# Side-chain replacements in an antibody Fv modelled against a tail assembly chaperone

A helical tyrosine, flanked by acidic residues and surrounded by heavy-chain side chains, marked the site on the tail assembly chaperone where the starting antibody Fv was modelled. All structures were predictions, and every effect came from comparing modelled interfaces rather than from measurement.

Target sequence: MSSKSIEDRKAALFARTSTPVLLQSAATLEALSSPTADQRMVRAWTFDEIERRVGKITLDEEPEFERVYDETDSYLAALVALRPQLAK

Starting design: VH: QVQLVQSGAEVKKPGASVKVSCKASGYTKKFNLLNWVRQAPGQGLEWMGWIFLNYEITNYAQKVQGRVTMTADTSTSTAYMDLRSLRSDDTAVYYCARNSLLEDDGTVSVTDVWGQGTTVTVSS VL: DIVMTQTPLSLSVTPGQPASISCKSSQSLLHSNGKTYLYWYLQKPGQPPQLLIYEVSNRFSGVPDRFSGSGSGTDFTLKISRVEAEDVGIYYCMQRLDYPLTFGQGTKVEIK

Computed backbone of the complex, before any changes:
Amino acid sequence: MSSKSIEDRKAALFARTSTPVLLQSAATLEALSSPTADQRMVRAWTFDEIERRVGKITLDEEPEFERVYDETDSYLAALVALRPQLAK
Amino acid sequence: QVQLVQSGAEVKKPGASVKVSCKASGYTKKFNLLNWVRQAPGQGLEWMGWIFLNYEITNYAQKVQGRVTMTADTSTSTAYMDLRSLRSDDTAVYYCARNSLLEDDGTVSVTDVWGQGTTVTVSS
Amino acid sequence: DIVMTQTPLSLSVTPGQPASISCKSSQSLLHSNGKTYLYWYLQKPGQPPQLLIYEVSNRFSGVPDRFSGSGSGTDFTLKISRVEAEDVGIYYCMQRLDYPLTFGQGTKVEIK
């Protein structure tokens, strides 16, 4: 599948989806103990879109991001720690 | 303690694709972010992007954006880099690497682990 | 992209003599958090790169004290006080201030 087709699917998936709804979806997808291949793909896309909206983790942020992730086992918790606007 | 073992050399024609694997052994729970770096013959090092393994969240270098896909299989502790539409200037040694700097209350913990490299040759 | 420029590109050194490598960045590597994101790597023949110096002047675990880094802003230097046979290879500076991560062209160090 071409990268353009993937980007079109991502855009369609997230059209009209609010950031609070994306956070809820990310939390649900992160909590799955045995996600299917499709669920893993949508999980990655959901986090990509959240990061597109609030900014990707920068190089200087990586140590703190990894520290919080290591403590919580949660990508979402680590992201929220660095993007406090998501906490609302 | 962590070792990264990469797949073997590849010879490809222009327009083809290559998929390089990188298997982690001695894995700890904290080995999450993996970089891919390449080195053309007689040239310097070029960063291609990273992948957060468990989530397959990626950040690609603009030069390869659209031609590269980085994936992972957590059941086998293996990361993959797939480069498509190969050109002769994609001839390089491809490395996976874990490069992490942690500072914690004045204490620094640094990780620097590289795979052995995978030679990809693109020639007509 | 931040361009990293090394000089010289090649050194031939008598064992036991000092060596010095310059690295210049196209913009300051000083971050507002007070850190300077300049790194030095050694690539020995037939091996992947290995970290020598992180954040300008800090030696990575196991790196001998004959290696030292200095500099600030856009100008950085790696010094080897006494070159040994095991120090042969290509030395790279690298910046981690901004993506894409970029490296200098490399400096090949040989024993004569």
């Amino acid at each position: 599948m071409s990268s353009k087709s993937i980007e079109d699917r991502k855009a369609a998936l997230f059209a009209r989806t609010s950031t609070p709804v994306l956070l809820q979806s990310a939390a649900t997808l992160e909590a799955l103990s045995s996600p299917t291949a499709d669920q893993r793909m949508v999980r990655a896309w959901t986090f990509d879109e959240i990061e597109r909206r609030v900014g990707k983790i920068t190089l200087d942020e990586e140590p703190e991001f990894e520290r919080v992730y290591d403590e919580t086992d949660s990508y979402l918790a680590a992201l929220v720690a660095l993007r406090p606007q998501l906490a609302k | 303690q962590v070792q990264l073992v990469q797949s073997g050399a590849e010879v490809k024609k222009p327009g083809a694709s290559v998929k390089v694997s990188c298997k982690a052994s001695g894995y700890t729970k904290k080995f999450n972010l993996l970089n891919w770096v390449r080195q053309a013959p007689g040239q310097g090092l070029e960063w291609m992007g990273w992948i957060f393994l468990n989530y397959e969240i990626t950040n690609y270098a603009q030069k390869v954006q659209g031609r590269v896909t980085m994936t992972a299989d957590t059941s086998t502790s293996t990361a993959y880099m797939d480069l498509r539409s190969l050109r002769s200037d994609d001839t390089a040694v491809y490395y996976c690497a874990r490069n992490s700097l942690l500072e914690d209350d004045g204490t620094v913990s640094v990780t620097d682990v590289w795979g052995q490299g995978t030679t990809v040759t693109v020639s007509s | 992209d931040i361009v990293m420029t090394q000089t010289p590109l090649s050194l031939s050194v008598t064992p036991g003599q000092p060596a010095s490598i310059s690295c210049k960045s196209s913009q300051s590597l000083l971050h507002s958090n007070g850190k300077t994101y300049l790194y030095w790597y050694l690539q020995k023949p037939g091996q992947p790169p290995q970290l020598l110096i992180y954040e300008v002047s800090n030696r990575f675990s196991g790196v001998p004290d004959r290696f030292s880094g200095s500099g600030s802003g856009t100008d950085f230097t790696l010094k080897i006080s006494r070159v040994e046979a095991e120090d042969v290879g290509i030395y790279y500076c690298m910046q981690r201030l901004d993506y894409p991560l970029t490296f200098g062209q490399g400096t090949k160090v040989e024993i004569k």

Antibody residues are labelled heavy or light and numbered sequentially along each chain, not by an antibody numbering scheme. The tyrosine, target Y69, touched heavy N32, F52, N54 and Y55. Heavy CDR-H3 reached target P63 and E66, while the light chain covered target L59, D60 and E62. Each mutant was built from and compared with the baseline, the best design at that point.

## Light Y37F

Light Y37F was predicted to destabilize the complex. The CDR-L1 tyrosine had rested against target D60, and the mutant could not be placed reliably. Phenylalanine lacks only the hydroxyl, which may have suited the acidic neighbour.

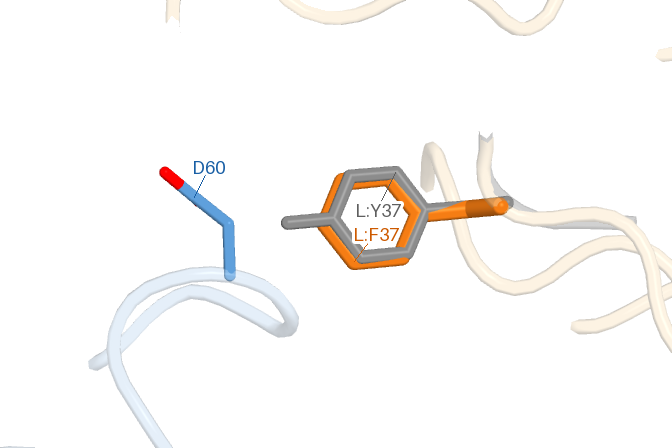
Light Y37F beside target D60, with the old side chain gray, the new one orange and target residues blue. Each close-up shows one of several predicted models, with close polar atoms joined by dashes; the discussion ignores those that don't recur across predictions.

## Heavy F52M

Destabilization was predicted for heavy F52M. In CDR-H2, the phenylalanine had nestled among target F65, Y69 and Y75. Flexible methionine may have replaced that ring packing poorly, although its pose was too uncertain to tell.

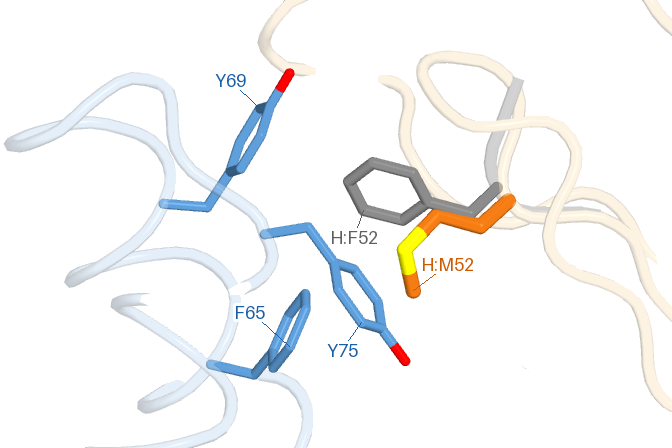
Heavy F52M with target F65, Y69 and Y75.

## Heavy F52R + I57Y

Heavy F52R + I57Y left predicted stability about unchanged and was not retained. Heavy R52 still touched target F65 and Y75 and formed a salt bridge with target E62. Heavy Y57 gave up the isoleucine's contact with target F47 but hydrogen-bonded to target D48. Light R96 and Y99 lost their bonds to target E62, possibly cancelling the gains.

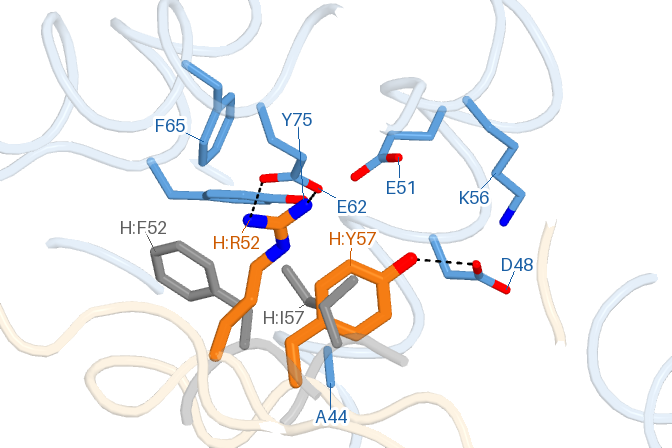
Heavy F52R + I57Y with target D48, E51, E62, F65 and Y75.

## Heavy F52E + Y55F

The pair heavy F52E + Y55F was predicted to destabilize the complex, and gave no dependable pose. It put a negative charge against an acidic target and removed the hydroxyl of heavy Y55, which had hydrogen-bonded to target E30. Either could have been responsible.

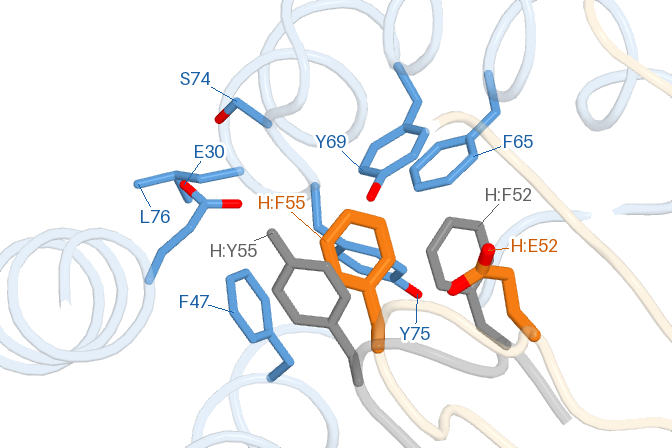
Heavy F52E + Y55F, laid onto the baseline pose, with target E30, F47, F65, Y69 and Y75.

## Heavy N54Y

With heavy N54Y, the predicted complex was less stable. The CDR-H2 asparagine had hydrogen-bonded to target Y69 and made a backbone hydrogen bond with target R43. A bulky ring may not have fitted, but the mutant's placement was unreliable.

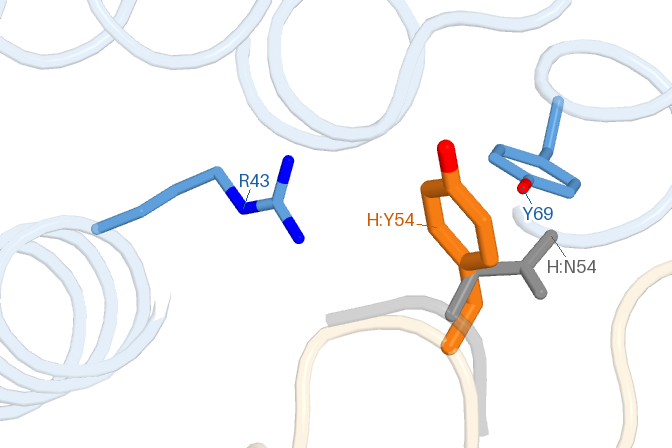
Heavy N54Y with target R43 and Y69.

## Heavy Y55R + S100L

Heavy Y55R + S100L was predicted to destabilize the complex. The tyrosine had lain among target E30, R43, F47, Y69 and Y75, and the CDR-H3 serine had hydrogen-bonded to target E66. Arginine might have been repelled by target R43, and leucine has no hydroxyl to offer. The pose was doubtful, and neither replacement was isolated.

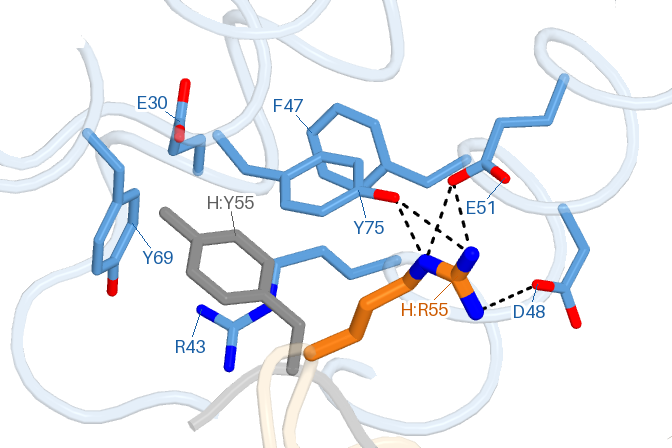
Heavy Y55R with target E30, R43, F47, Y69 and Y75.

## Heavy F52V

Heavy F52V was also predicted to be destabilizing. Short, branched valine probably could not span target F65, Y69 and Y75 as phenylalanine had, though no trustworthy pose emerged to confirm this.

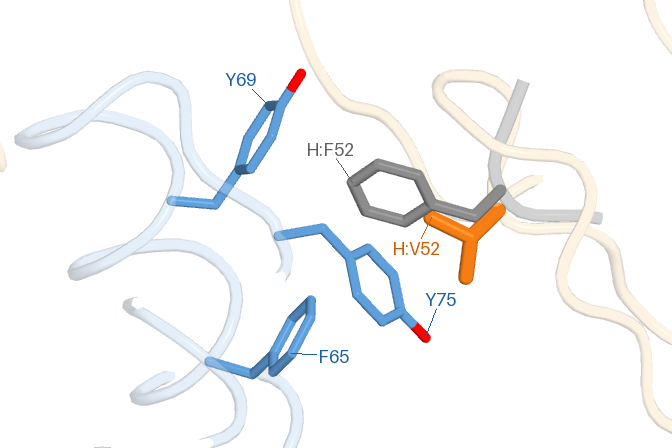
Heavy F52V, laid onto the baseline pose, with target F65, Y69 and Y75.

## Heavy L33I + F52K

Heavy L33I + F52K was predicted to stabilize the complex and became the baseline. In CDR-H1, heavy I33 settled against target E62, which leucine had only grazed. Heavy K52 traded broad aromatic packing for a salt bridge with target E51 and a hydrogen bond to target Y75. Heavy K30 and F31 gained contacts with target Y69 and F65, respectively, while heavy N32 released target Y69 and D70. A positive charge plausibly suited the acidic surroundings, but the credit belonged to the pair.

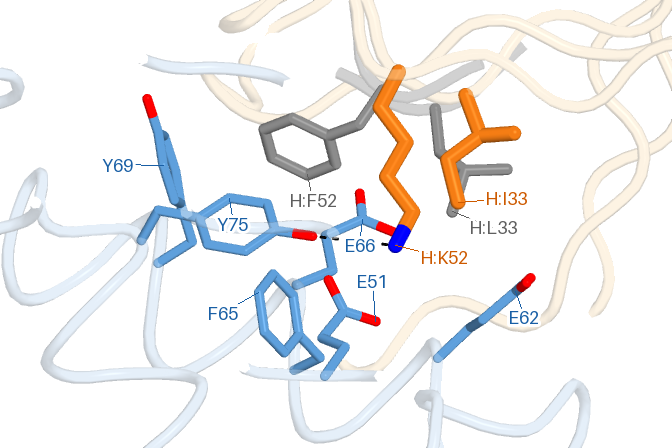
Heavy L33I + F52K with target E51, E62, F65, Y69 and Y75.

## Heavy F31L

Heavy F31L made little difference to predicted stability and was set aside. The phenylalanine had touched target F65, E66, Y69 and Y75, with a backbone hydrogen bond to target D70. Leucine kept only target F65 and Y69, perhaps enough hydrophobic cover for this CDR-H1 position.

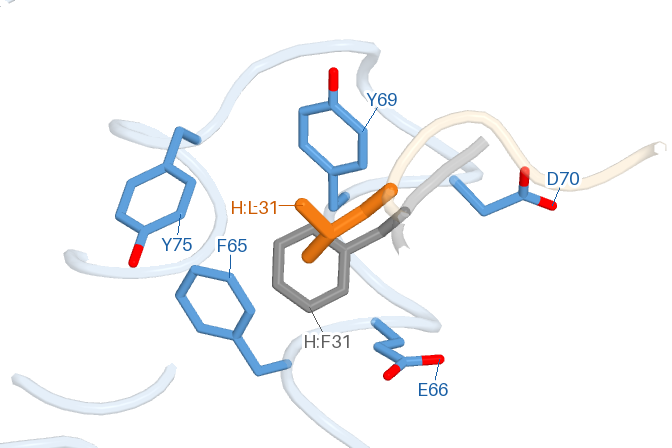
Heavy F31L with target F65, E66, Y69, D70 and Y75.

## Light D98V

Stabilization was predicted for light D98V, which was carried forward. Both side chains only brushed target L59 from CDR-L3. Elsewhere, light R96 gained a salt bridge with target E62, heavy S100 a hydrogen bond to target E66, and heavy Y55 contact with target Y69. Removing a negative charge near an acidic surface may have helped indirectly.

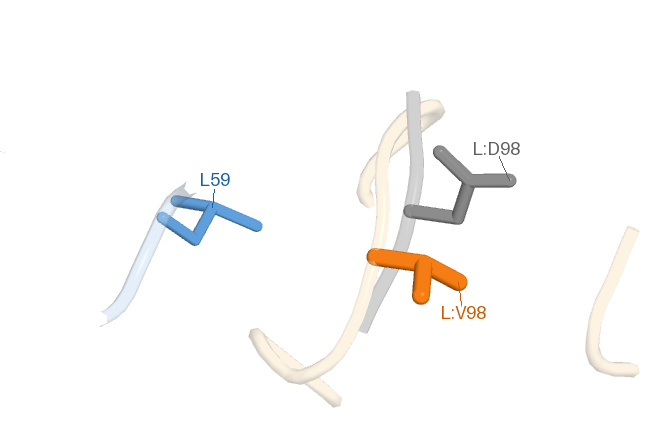
Light D98V beside target L59.

## Light N33K + L97V

Light N33K + L97V was predicted to be roughly neutral, so the baseline stood. In CDR-L1, light K33 turned a glancing contact with target D60 into a salt bridge, while light position 97 stayed marginal to target L59. Lost contacts from heavy K30 to target D73 and heavy S100 to target E66 may have offset the new bridge.

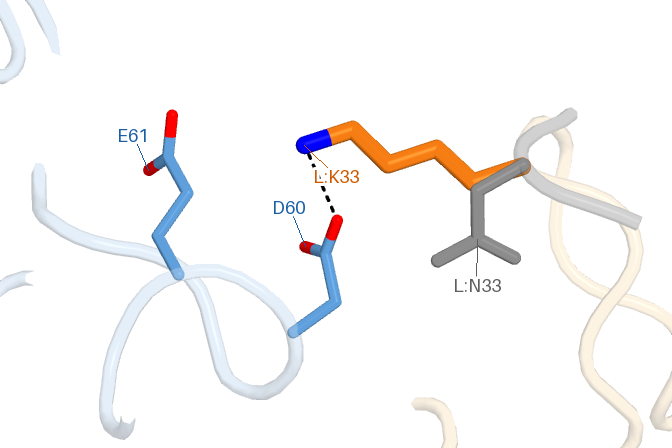
Light N33K with target D60 and E61.

## Heavy Y55L

Heavy Y55L was predicted to destabilize the complex. Leucine still met target R43, F47 and Y75, but lost target Y69 and the hydrogen bond to target E30. The site appeared to reward both the reach of the tyrosine ring and its polar tip.

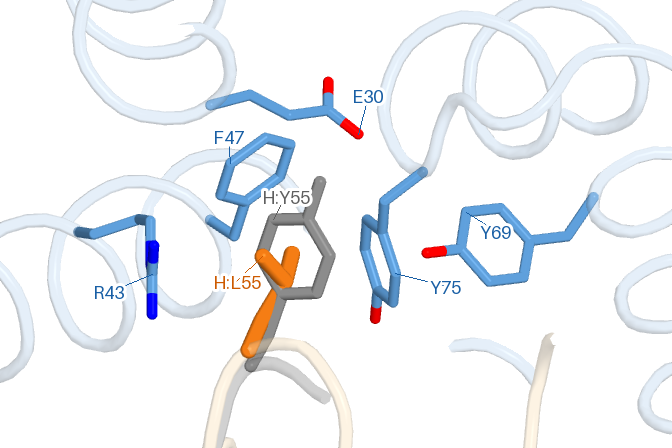
Heavy Y55L with target E30, R43, F47, Y69 and Y75.

## Heavy R98G

A large destabilization was predicted for heavy R98G. The CDR-H3 arginine had formed a salt bridge with target E66, whereas glycine made no stable contact. Heavy S100 also lost target E66, and light L101 lost target L59. Beyond removing the charge, glycine may have loosened the loop.

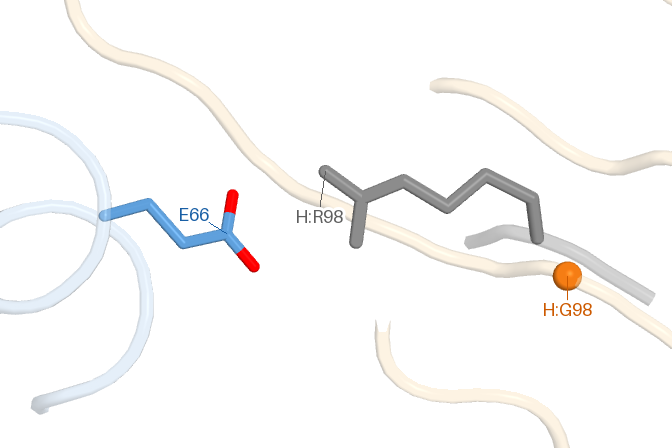
Heavy R98G beside target E66.

## Heavy K52E

Heavy K52E was predicted to destabilize the complex strongly. Glutamate stayed against target Y75 but lost the lysine's hydrogen bond to it, and neighbouring heavy Y55 and I57 released target Y69 and A44, respectively. Repulsion from nearby target E51 was a plausible cause, consistent with the earlier glutamate mutant.

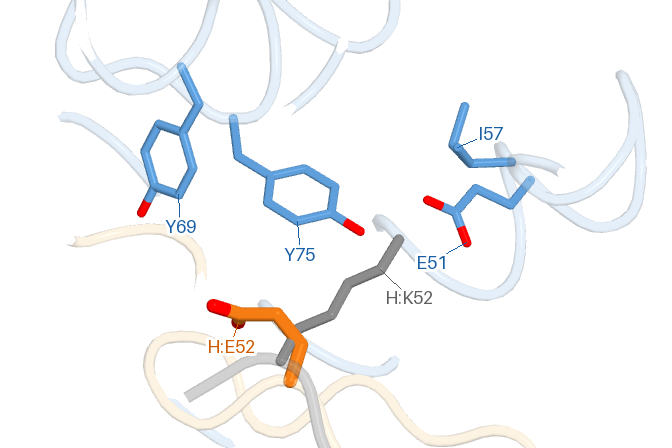
Heavy K52E with target E51, I57, Y69 and Y75.

## Heavy D104N

Heavy D104N was predicted to stabilize the complex and joined the baseline. Neither side chain made steady contact with the target from this CDR-H3 position. Heavy L101 gained target P63, while heavy K30 lost its bonds to target D70 and D73. These contacts did not explain the result, though shedding negative charge may have eased long-range repulsion.

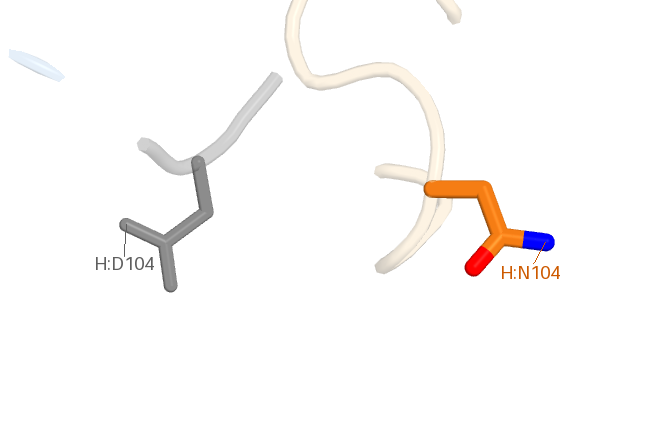
Heavy D104N, with the earlier binder laid onto the new pose and no target residue close enough to draw.

## Light Y99S

For light Y99S, the predicted destabilization was large. The CDR-L3 tyrosine had covered target L59 and hydrogen-bonded to target E62, and serine did neither. A hydroxyl apparently needed the ring to carry it to the target.

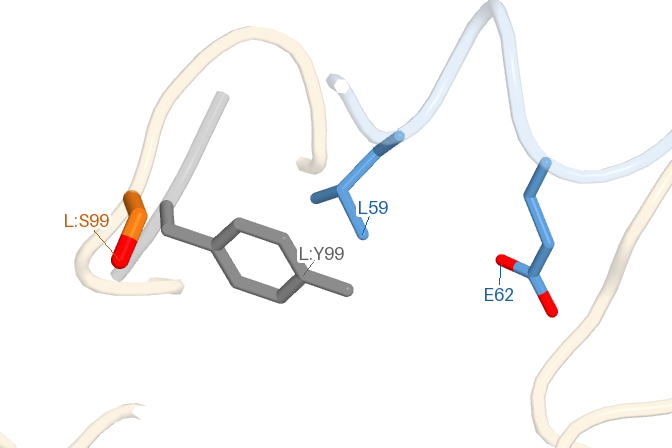
Light Y99S with target L59 and E62.

## Heavy K30G + K52M

Heavy K30G + K52M was predicted to destabilize the complex markedly. Glycine only skimmed target Y69, where heavy K30 had rested, and methionine touched target Y69 instead of hydrogen-bonding to target Y75. The pose shifted, separating light Y37 from target D60 and light R96 from target L59. Losing two positive charges probably contributed, but their separate costs were unresolved.

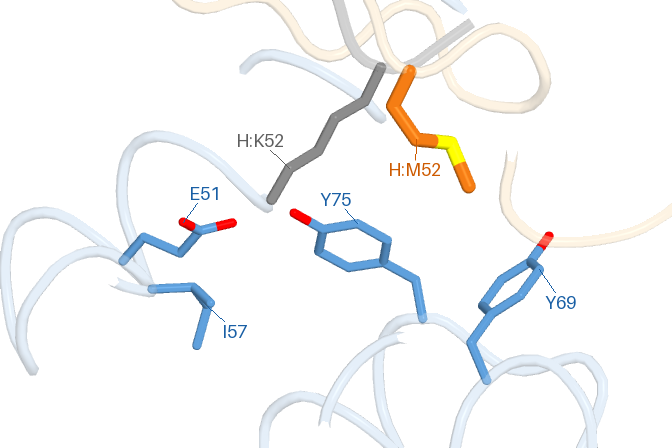
Heavy K52M with target E51, I57, Y69 and Y75.

## Light Y37L

Light Y37L was predicted to destabilize the complex. Leucine failed to hold the tyrosine's contact with target D60. Together with the phenylalanine mutant, this suggested that a purely hydrophobic side chain was insufficient here.

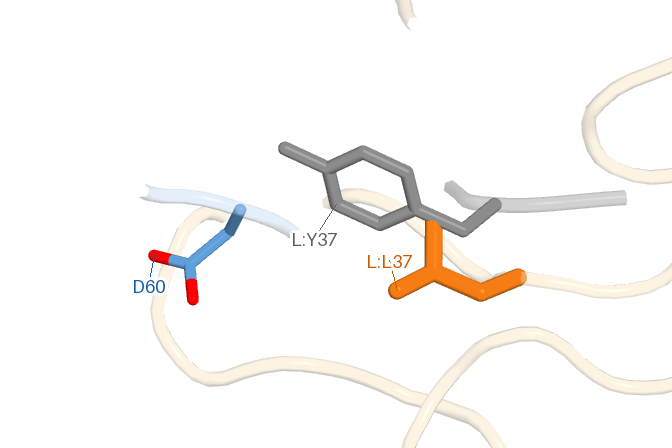
Light Y37L beside target D60.

## The resulting design

The best design carried heavy L33I + F52K + D104N and light D98V. Its interface was modelled with confidence, and the complex was predicted to be far more stable than at the start.

Final design: VH: QVQLVQSGAEVKKPGASVKVSCKASGYTKKFNILNWVRQAPGQGLEWMGWIKLNYEITNYAQKVQGRVTMTADTSTSTAYMDLRSLRSDDTAVYYCARNSLLENDGTVSVTDVWGQGTTVTVSS VL: DIVMTQTPLSLSVTPGQPASISCKSSQSLLHSNGKTYLYWYLQKPGQPPQLLIYEVSNRFSGVPDRFSGSGSGTDFTLKISRVEAEDVGIYYCMQRLVYPLTFGQGTKVEIK

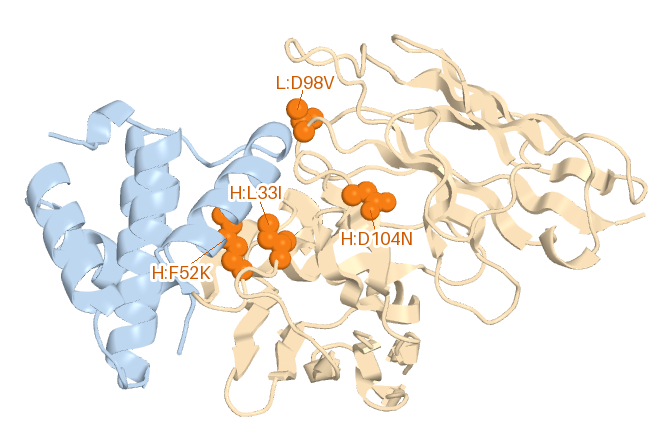
The whole final complex, with the target pale blue, the binder pale orange and side chains that differ from the start as orange spheres.

## What the predictions favored

Around the target's aromatic cluster of F47, F65, Y69 and Y75, the predictions favored tyrosine at heavy 55, reaching target E30, and a compact, polar asparagine at heavy 54. Heavy 31 accepted either phenylalanine or leucine. At heavy 52 they favored lysine, hydrogen-bonded to target Y75 and introduced alongside heavy I33. Along target L59, D60 and E62, they favored tyrosines at light 37 and 99. Arginine was preferred to glycine at heavy 98, although its salt bridge with target E66 was not among the final contacts.

The modelled complex also benefited from neutral residues in place of aspartate at light 98 and heavy 104, although an added salt bridge did not guarantee a gain. The predictions argued against glutamate, methionine or valine at heavy 52, a bulky ring at heavy 54, and smaller or hydroxyl-free substitutes for the interface tyrosines.